# Fitting a nanobody to a Bacteroidota cytoplasmic protein

Let's begin with the surface our nanobody covers: two helical stretches and a neighbouring loop, where oily side chains sit alongside acidic ones. It belongs to a cytoplasmic protein from Bacteroidota, and we may be looking at just one domain. Every structure and binding effect here is a computed estimate that experiments would have to confirm.

Here is the target: MEDAPMPDEKVFMDILTMKMPFGKYRDTPLKKLPVSYLEWFARKGFPKGYIGILLQALYEIRINGISLPGDNKY

And here is the starting nanobody: QVQLVETGGGLVQPGGSLKLSCAASGSILSRSVVGWYRQAPGKQRELVATMIGANKTLSEDSVKGRFTISRDNAKNTVYLQMNSLKPEDTAVYYCNAMRFSGGLQAYWGQGTQVTVSS

Predicted structure:
């Protein structure tokens, strides 16, 4: 049974699969960004647009202690 | 106010099966990334399986082929079918739901104990 992807599904999948498009960690998978880098964005402000939505969601996942698929590999 | 309640845990012999249920008090599960986590004594809580969309699931290697996550949106319930249980599966199992609406909203149940022992 197929349904259209929900907005939450797309956000979660993009966090797992996308890379940072700019800055110090350009081309680094989003899920591998240091929490300290995300904290810096939280203080300064997340980028506008979709990448900012992804970075904020990732930050909140990390500070809530929620494991992502594949986290146990390290 | 959303509440998640896990049921179906218990004591089972190795090789046995259990089906866990996670009931939600609202219709949150149809719009959420849902998952099962477990925490054994002295260990960190770990992801077991997640259902990201209607047909998209991910499972950790240690349970792949043995555990199946499913969802019944009409009943606002998520299930974990656990087969071929091993003593290493002994843990408290937690249901989790996540939504990304202006920020993360995460909900946890209280957990249900699963014990696999002779």

We number residues sequentially along each chain, without an antibody numbering scheme. Each round modifies the working design, our best so far, and is compared with it.

## Round 1: K56->R

With K56->R in place, predicted binding is about the same as for the starting design. In CDR2, lysine rests against target M13. Arginine keeps that contact and adds a salt bridge to target E9, perhaps too exposed to water to gain much. We keep lysine.

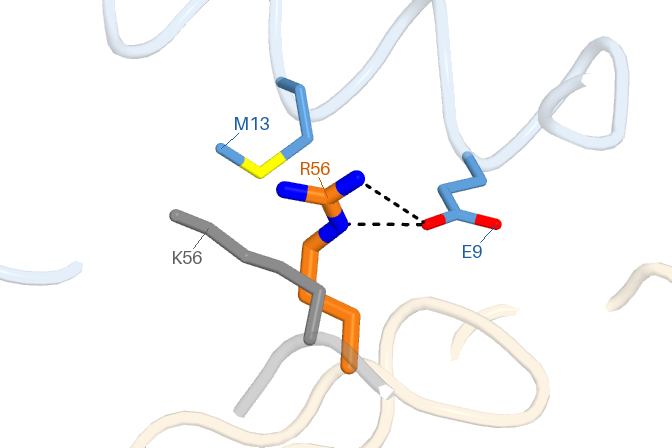
K56->R beside target E9 and M13, with the old side chain gray, the new one orange and target residues blue. Here and below, any dashes link polar atoms that lie close in one sampled model; the text goes by what most predictions agree on, which may be fewer bonds.

## Round 2: I52->P

Relative to the working design, I52->P makes the modelled interaction much stronger. Isoleucine in CDR2 meets target E9, F12 and M13, while proline meets only the last two. But other binder residues gain contacts: V33 with target D8, Y37 with I66, and T50 with F12. The compact, rigid ring may let the whole face seat better. We carry proline forward.

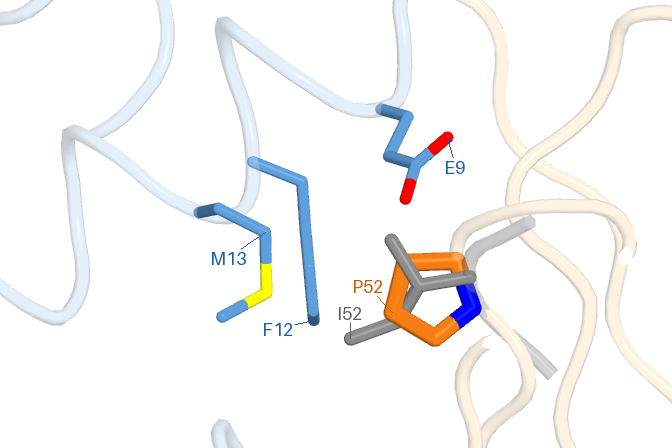
I52->P with target E9, F12 and M13.

## Round 3: R31->Y and F100->R

Benchmarked against the working design, the variant with R31->Y and F100->R ranks far lower for predicted binding. CDR1 position 31 only grazes target D8 either way. In CDR3, phenylalanine lies against target D8, V11, F12, A57 and I61. Arginine retains just A57 and the backbone hydrogen bond to D8. Trading a ring for a charge in this oily patch is the likelier cause, and we keep neither substitution.

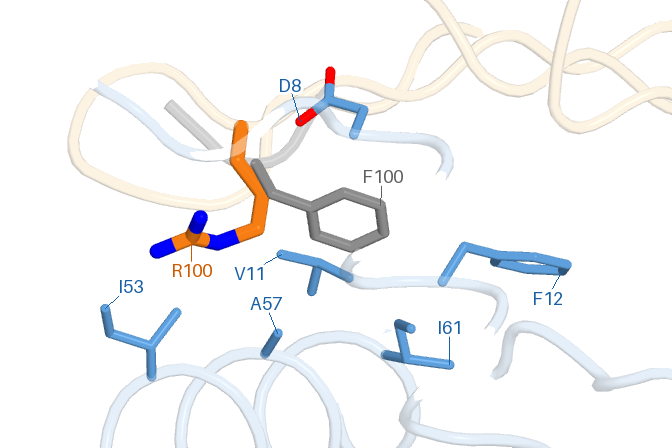
F100->R among target D8, V11, F12, A57 and I61.

## Round 4: K56->R

Scoring K56->R, now alongside P52, suggests unchanged binding. Again arginine preserves the contact with target M13 and pairs with E9, and again that brings no clear benefit. Lysine stays.

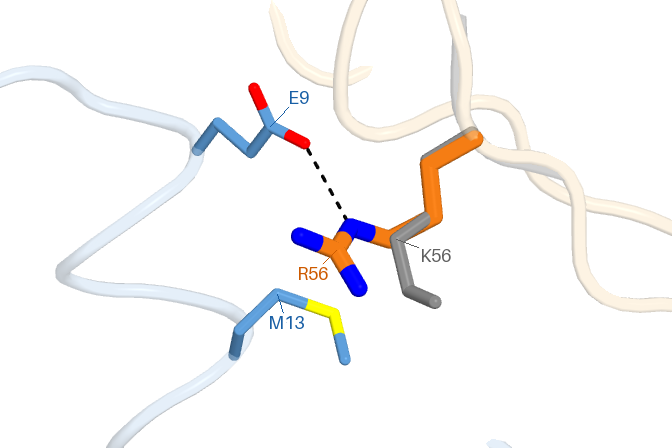
K56->R next to target E9 and M13.

## Round 5: V33->T and P52->I

Here we introduce V33->T and P52->I, and predicted affinity falls sharply. In CDR1, threonine keeps valine's contact with target F12 but loses D8. Isoleucine still meets target F12 and M13, yet binder Y37, T50 and L58 each lose a contact. This undoes round 2, so removing proline could explain the drop, leaving threonine's share unknown. We discard both.

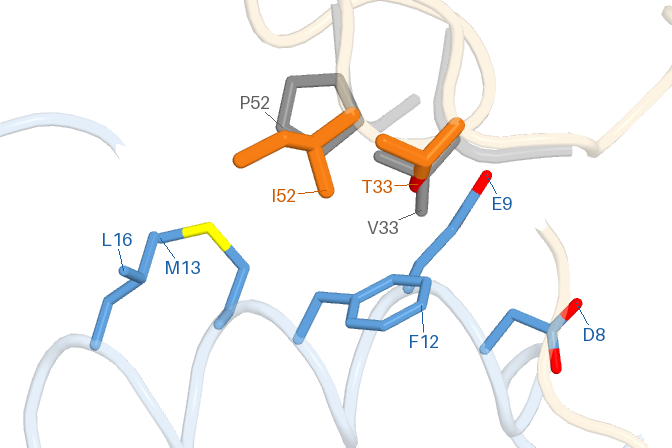
P52->I and V33->T near target D8, F12 and M13.

## Round 6: P52->K, L58->Q and F100->L

With P52->K, L58->Q and F100->L in place, predicted binding is far weaker. The original residues cover target F12, M13 and P69, among others. The variant has no reliable bound arrangement, so we cannot compare contacts. Two polar replacements and a smaller hydrophobe plausibly suit this surface poorly, and the working design stands.

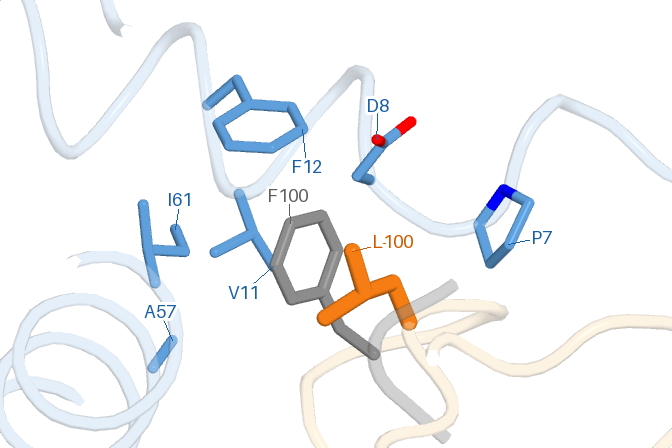
F100->L with target V11, F12, A57 and I61.

## Round 7: G103->D and L104->M

Relative to the working design, G103->D with L104->M makes the computed interaction much weaker. In CDR3, glycine brushes target E60, whereas aspartate, possibly repelled, makes no lasting contact. Leucine touches target E60, I61 and N64. Methionine instead meets Q56, A57 and E60, and loses the backbone hydrogen bond to E60. Binder S101 gains one to target D8, evidently not enough. We drop both substitutions.

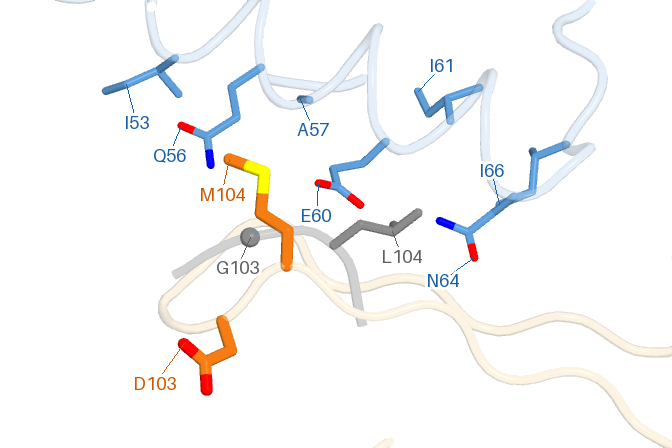
L104->M and G103->D near target Q56, A57, E60, I61 and N64.

## Round 8: A106->V

Benchmarked against the working design, A106->V ranks equally for predicted binding. In CDR3, alanine hardly reaches target I66, while valine sits firmly against it. However, binder W108 loses its contact with I66, so we may simply be exchanging one for another. Alanine remains.

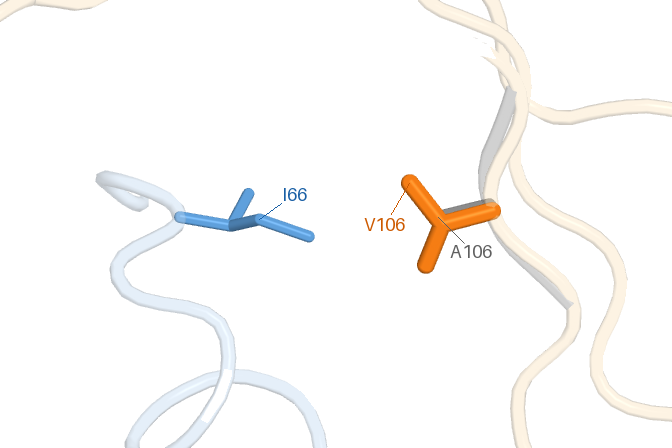
A106->V beside target I66.

## Round 9: V33->H, L58->I and A106->L

Scoring V33->H, L58->I and A106->L together suggests much poorer binding. Histidine loses target D8 and isoleucine loses M13, although leucine reaches N64 and I66. Meanwhile, binder T50 and F100 both let go of target F12, and L104 of I61. Added bulk at 33 or 106 may be prying the surfaces apart. We retain none of these.

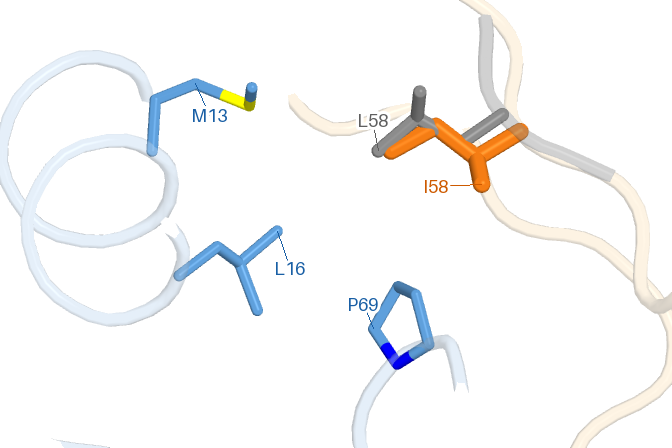
L58->I with target M13, L16 and P69.

## Round 10: L58->V and L104->V

Now we make L58->V and L104->V, and predicted affinity holds steady. In CDR2, V58 keeps target P69 but gives up M13. In CDR3, V104 exchanges target N64 for A57 while preserving I61, E60 and the backbone hydrogen bond. Smaller branched hydrophobes seem tolerated here, but without a gain we keep both leucines.

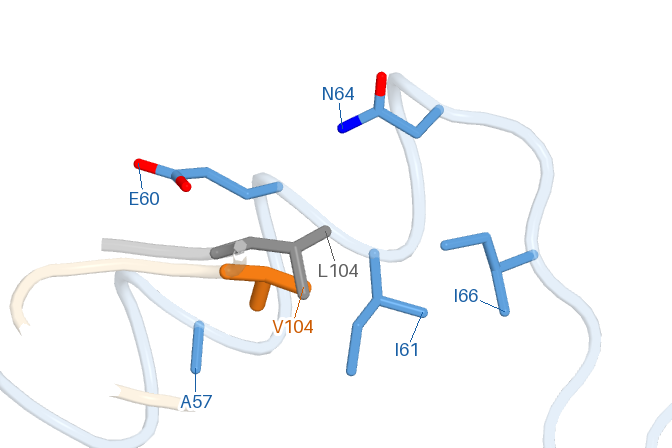
L104->V among target A57, E60, I61 and N64.

## Round 11: T50->V, G53->N and G103->H

With T50->V, G53->N and G103->H in place, modelled binding is weaker. In CDR2, valine meets target F12 as threonine does, and asparagine makes fuller contact with E9. Histidine only skims target Q56 and E60. The binder's own E60 loses target P69, but these contacts don't clearly explain the decline. We leave all three behind.

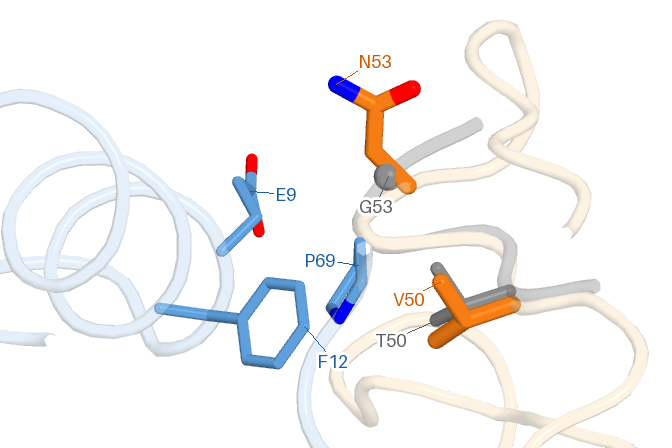
T50->V and G53->N near target E9, F12 and P69.

## Round 12: S32->G and M98->L

Relative to the working design, S32->G with M98->L makes the predicted interaction stronger. In CDR1, serine has no stable contact, and glycine just brushes target D8. In CDR3, leucine touches target F12 and I66, as methionine does. Leucine's lower flexibility or glycine's backbone freedom might help, but the contacts cannot tell us. We carry both forward.

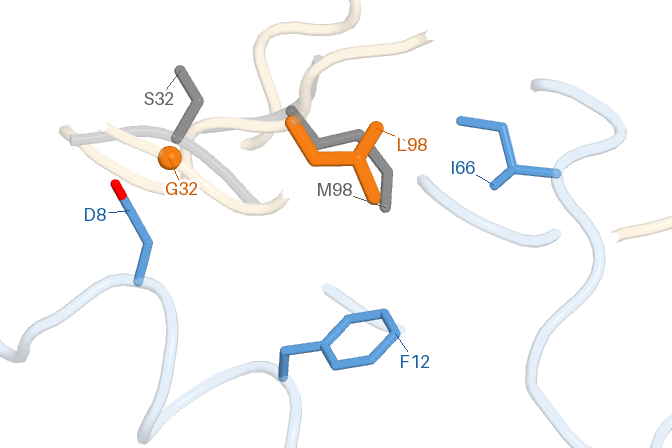
M98->L and S32->G with target D8, F12 and I66.

## Round 13: K56->R, L58->I and A106->V

Benchmarked against the working design, the combination of K56->R, L58->I and A106->V ranks higher for predicted binding. Arginine adds its salt bridge to target E9, isoleucine retains M13 and P69, and valine closes onto I66. R56 and V106 were each neutral earlier, and I58 has never been tried alone. Small benefits may be adding up, though we cannot credit any one. All three join the working design.

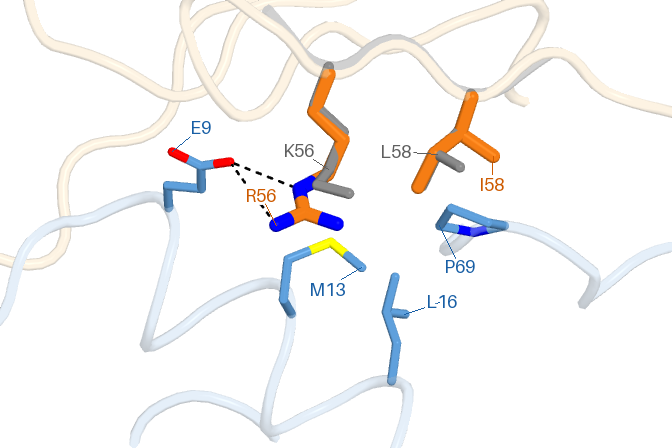
L58->I and K56->R beside target E9, M13 and P69.

## Round 14: I58->R and L98->F

Scoring I58->R with L98->F suggests far poorer binding. Arginine keeps target P69 but loses M13, as valine harmlessly did in round 10, so its charge or length is more suspect. Phenylalanine still touches target F12 and I66, but binder T50 loses F12 and P52 loses M13. The larger ring may crowd the interface. We keep neither substitution.

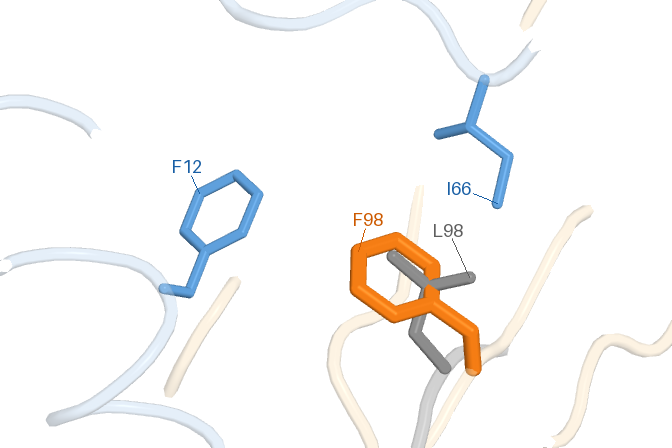
L98->F with target F12 and I66.

## Round 15: A54->P

Next comes A54->P, and computed affinity stays about level. Alanine in CDR2 makes no persistent contact, and proline only grazes target E9. This position seems too peripheral for the ring to matter, so alanine stays.

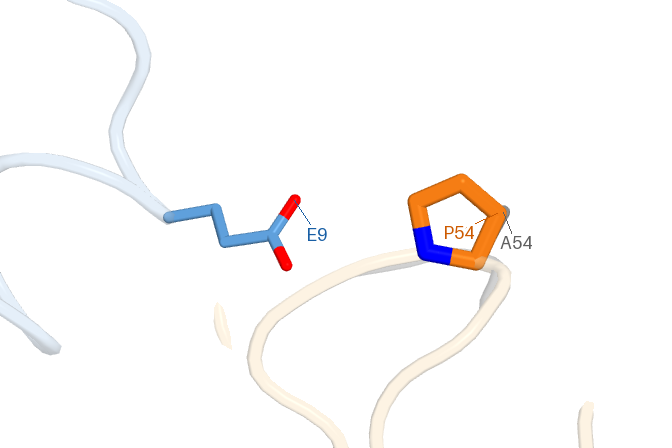
A54->P near target E9.

## Round 16: G32->Y, I58->W and L98->R

With G32->Y, I58->W and L98->R in place, predicted binding is far weaker. Tyrosine loses glycine's light touch on target D8, tryptophan loses M13, and arginine brings a charge against F12 and I66. Binder F100 shifts toward target I53 and Q56, while binder E60 releases target P69 and G70. The added bulk and charge probably disturb the fit, and we discard all three.

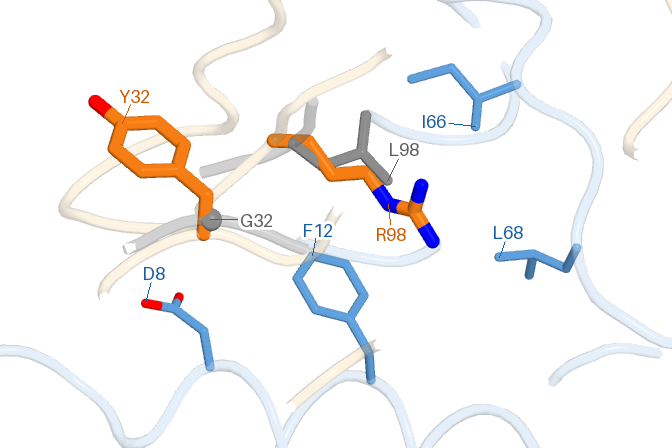
L98->R and G32->Y near target D8, F12, I66 and L68.

## What this target wants

Our best design comes from round 13, and is predicted with a confident interface to bind far better than the start. It carries S32->G, I52->P, K56->R, L58->I, M98->L and A106->V.

Here is its sequence: QVQLVETGGGLVQPGGSLKLSCAASGSILSRGVVGWYRQAPGKQRELVATMPGANRTISEDSVKGRFTISRDNAKNTVYLQMNSLKPEDTAVYYCNALRFSGGLQVYWGQGTQVTVSS

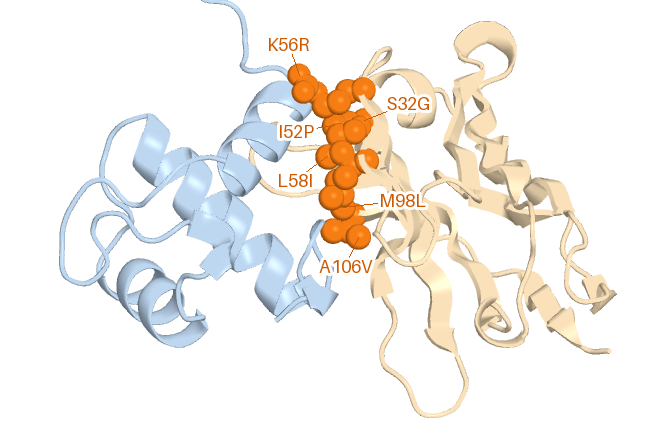
The final complex, with the target pale blue, the binder pale orange and side chains that differ from the start as orange spheres.

The predictions favor a close, mostly hydrophobic fit around target F12, supplied by binder V33, T50, P52, L98 and F100. Proline at 52 is the only substitution shown to help by itself. They also favor phenylalanine at 100, spanning both helical stretches, and modest branched hydrophobes at 58, 104 and 106, facing target M13 and P69, I61, and I66 respectively.

Polar contacts complete the modelled interface. Binder R56, R99 and D61 pair with target E9, D8 and K73, and the backbones of binder F100 and L104 hydrogen-bond to target D8 and E60. Framework Y37 and E60 hold the target's loop backbone at S67 and G70.

As for what to avoid, the predictions disfavor variants with charge at binder 52, 58, 98 or 100, added bulk at 33, 58 or 98, or a replacement for G103. Those warnings all come from combined substitutions, so each is provisional. Overall, they favor compact side chains that let their neighbours stay seated on the target.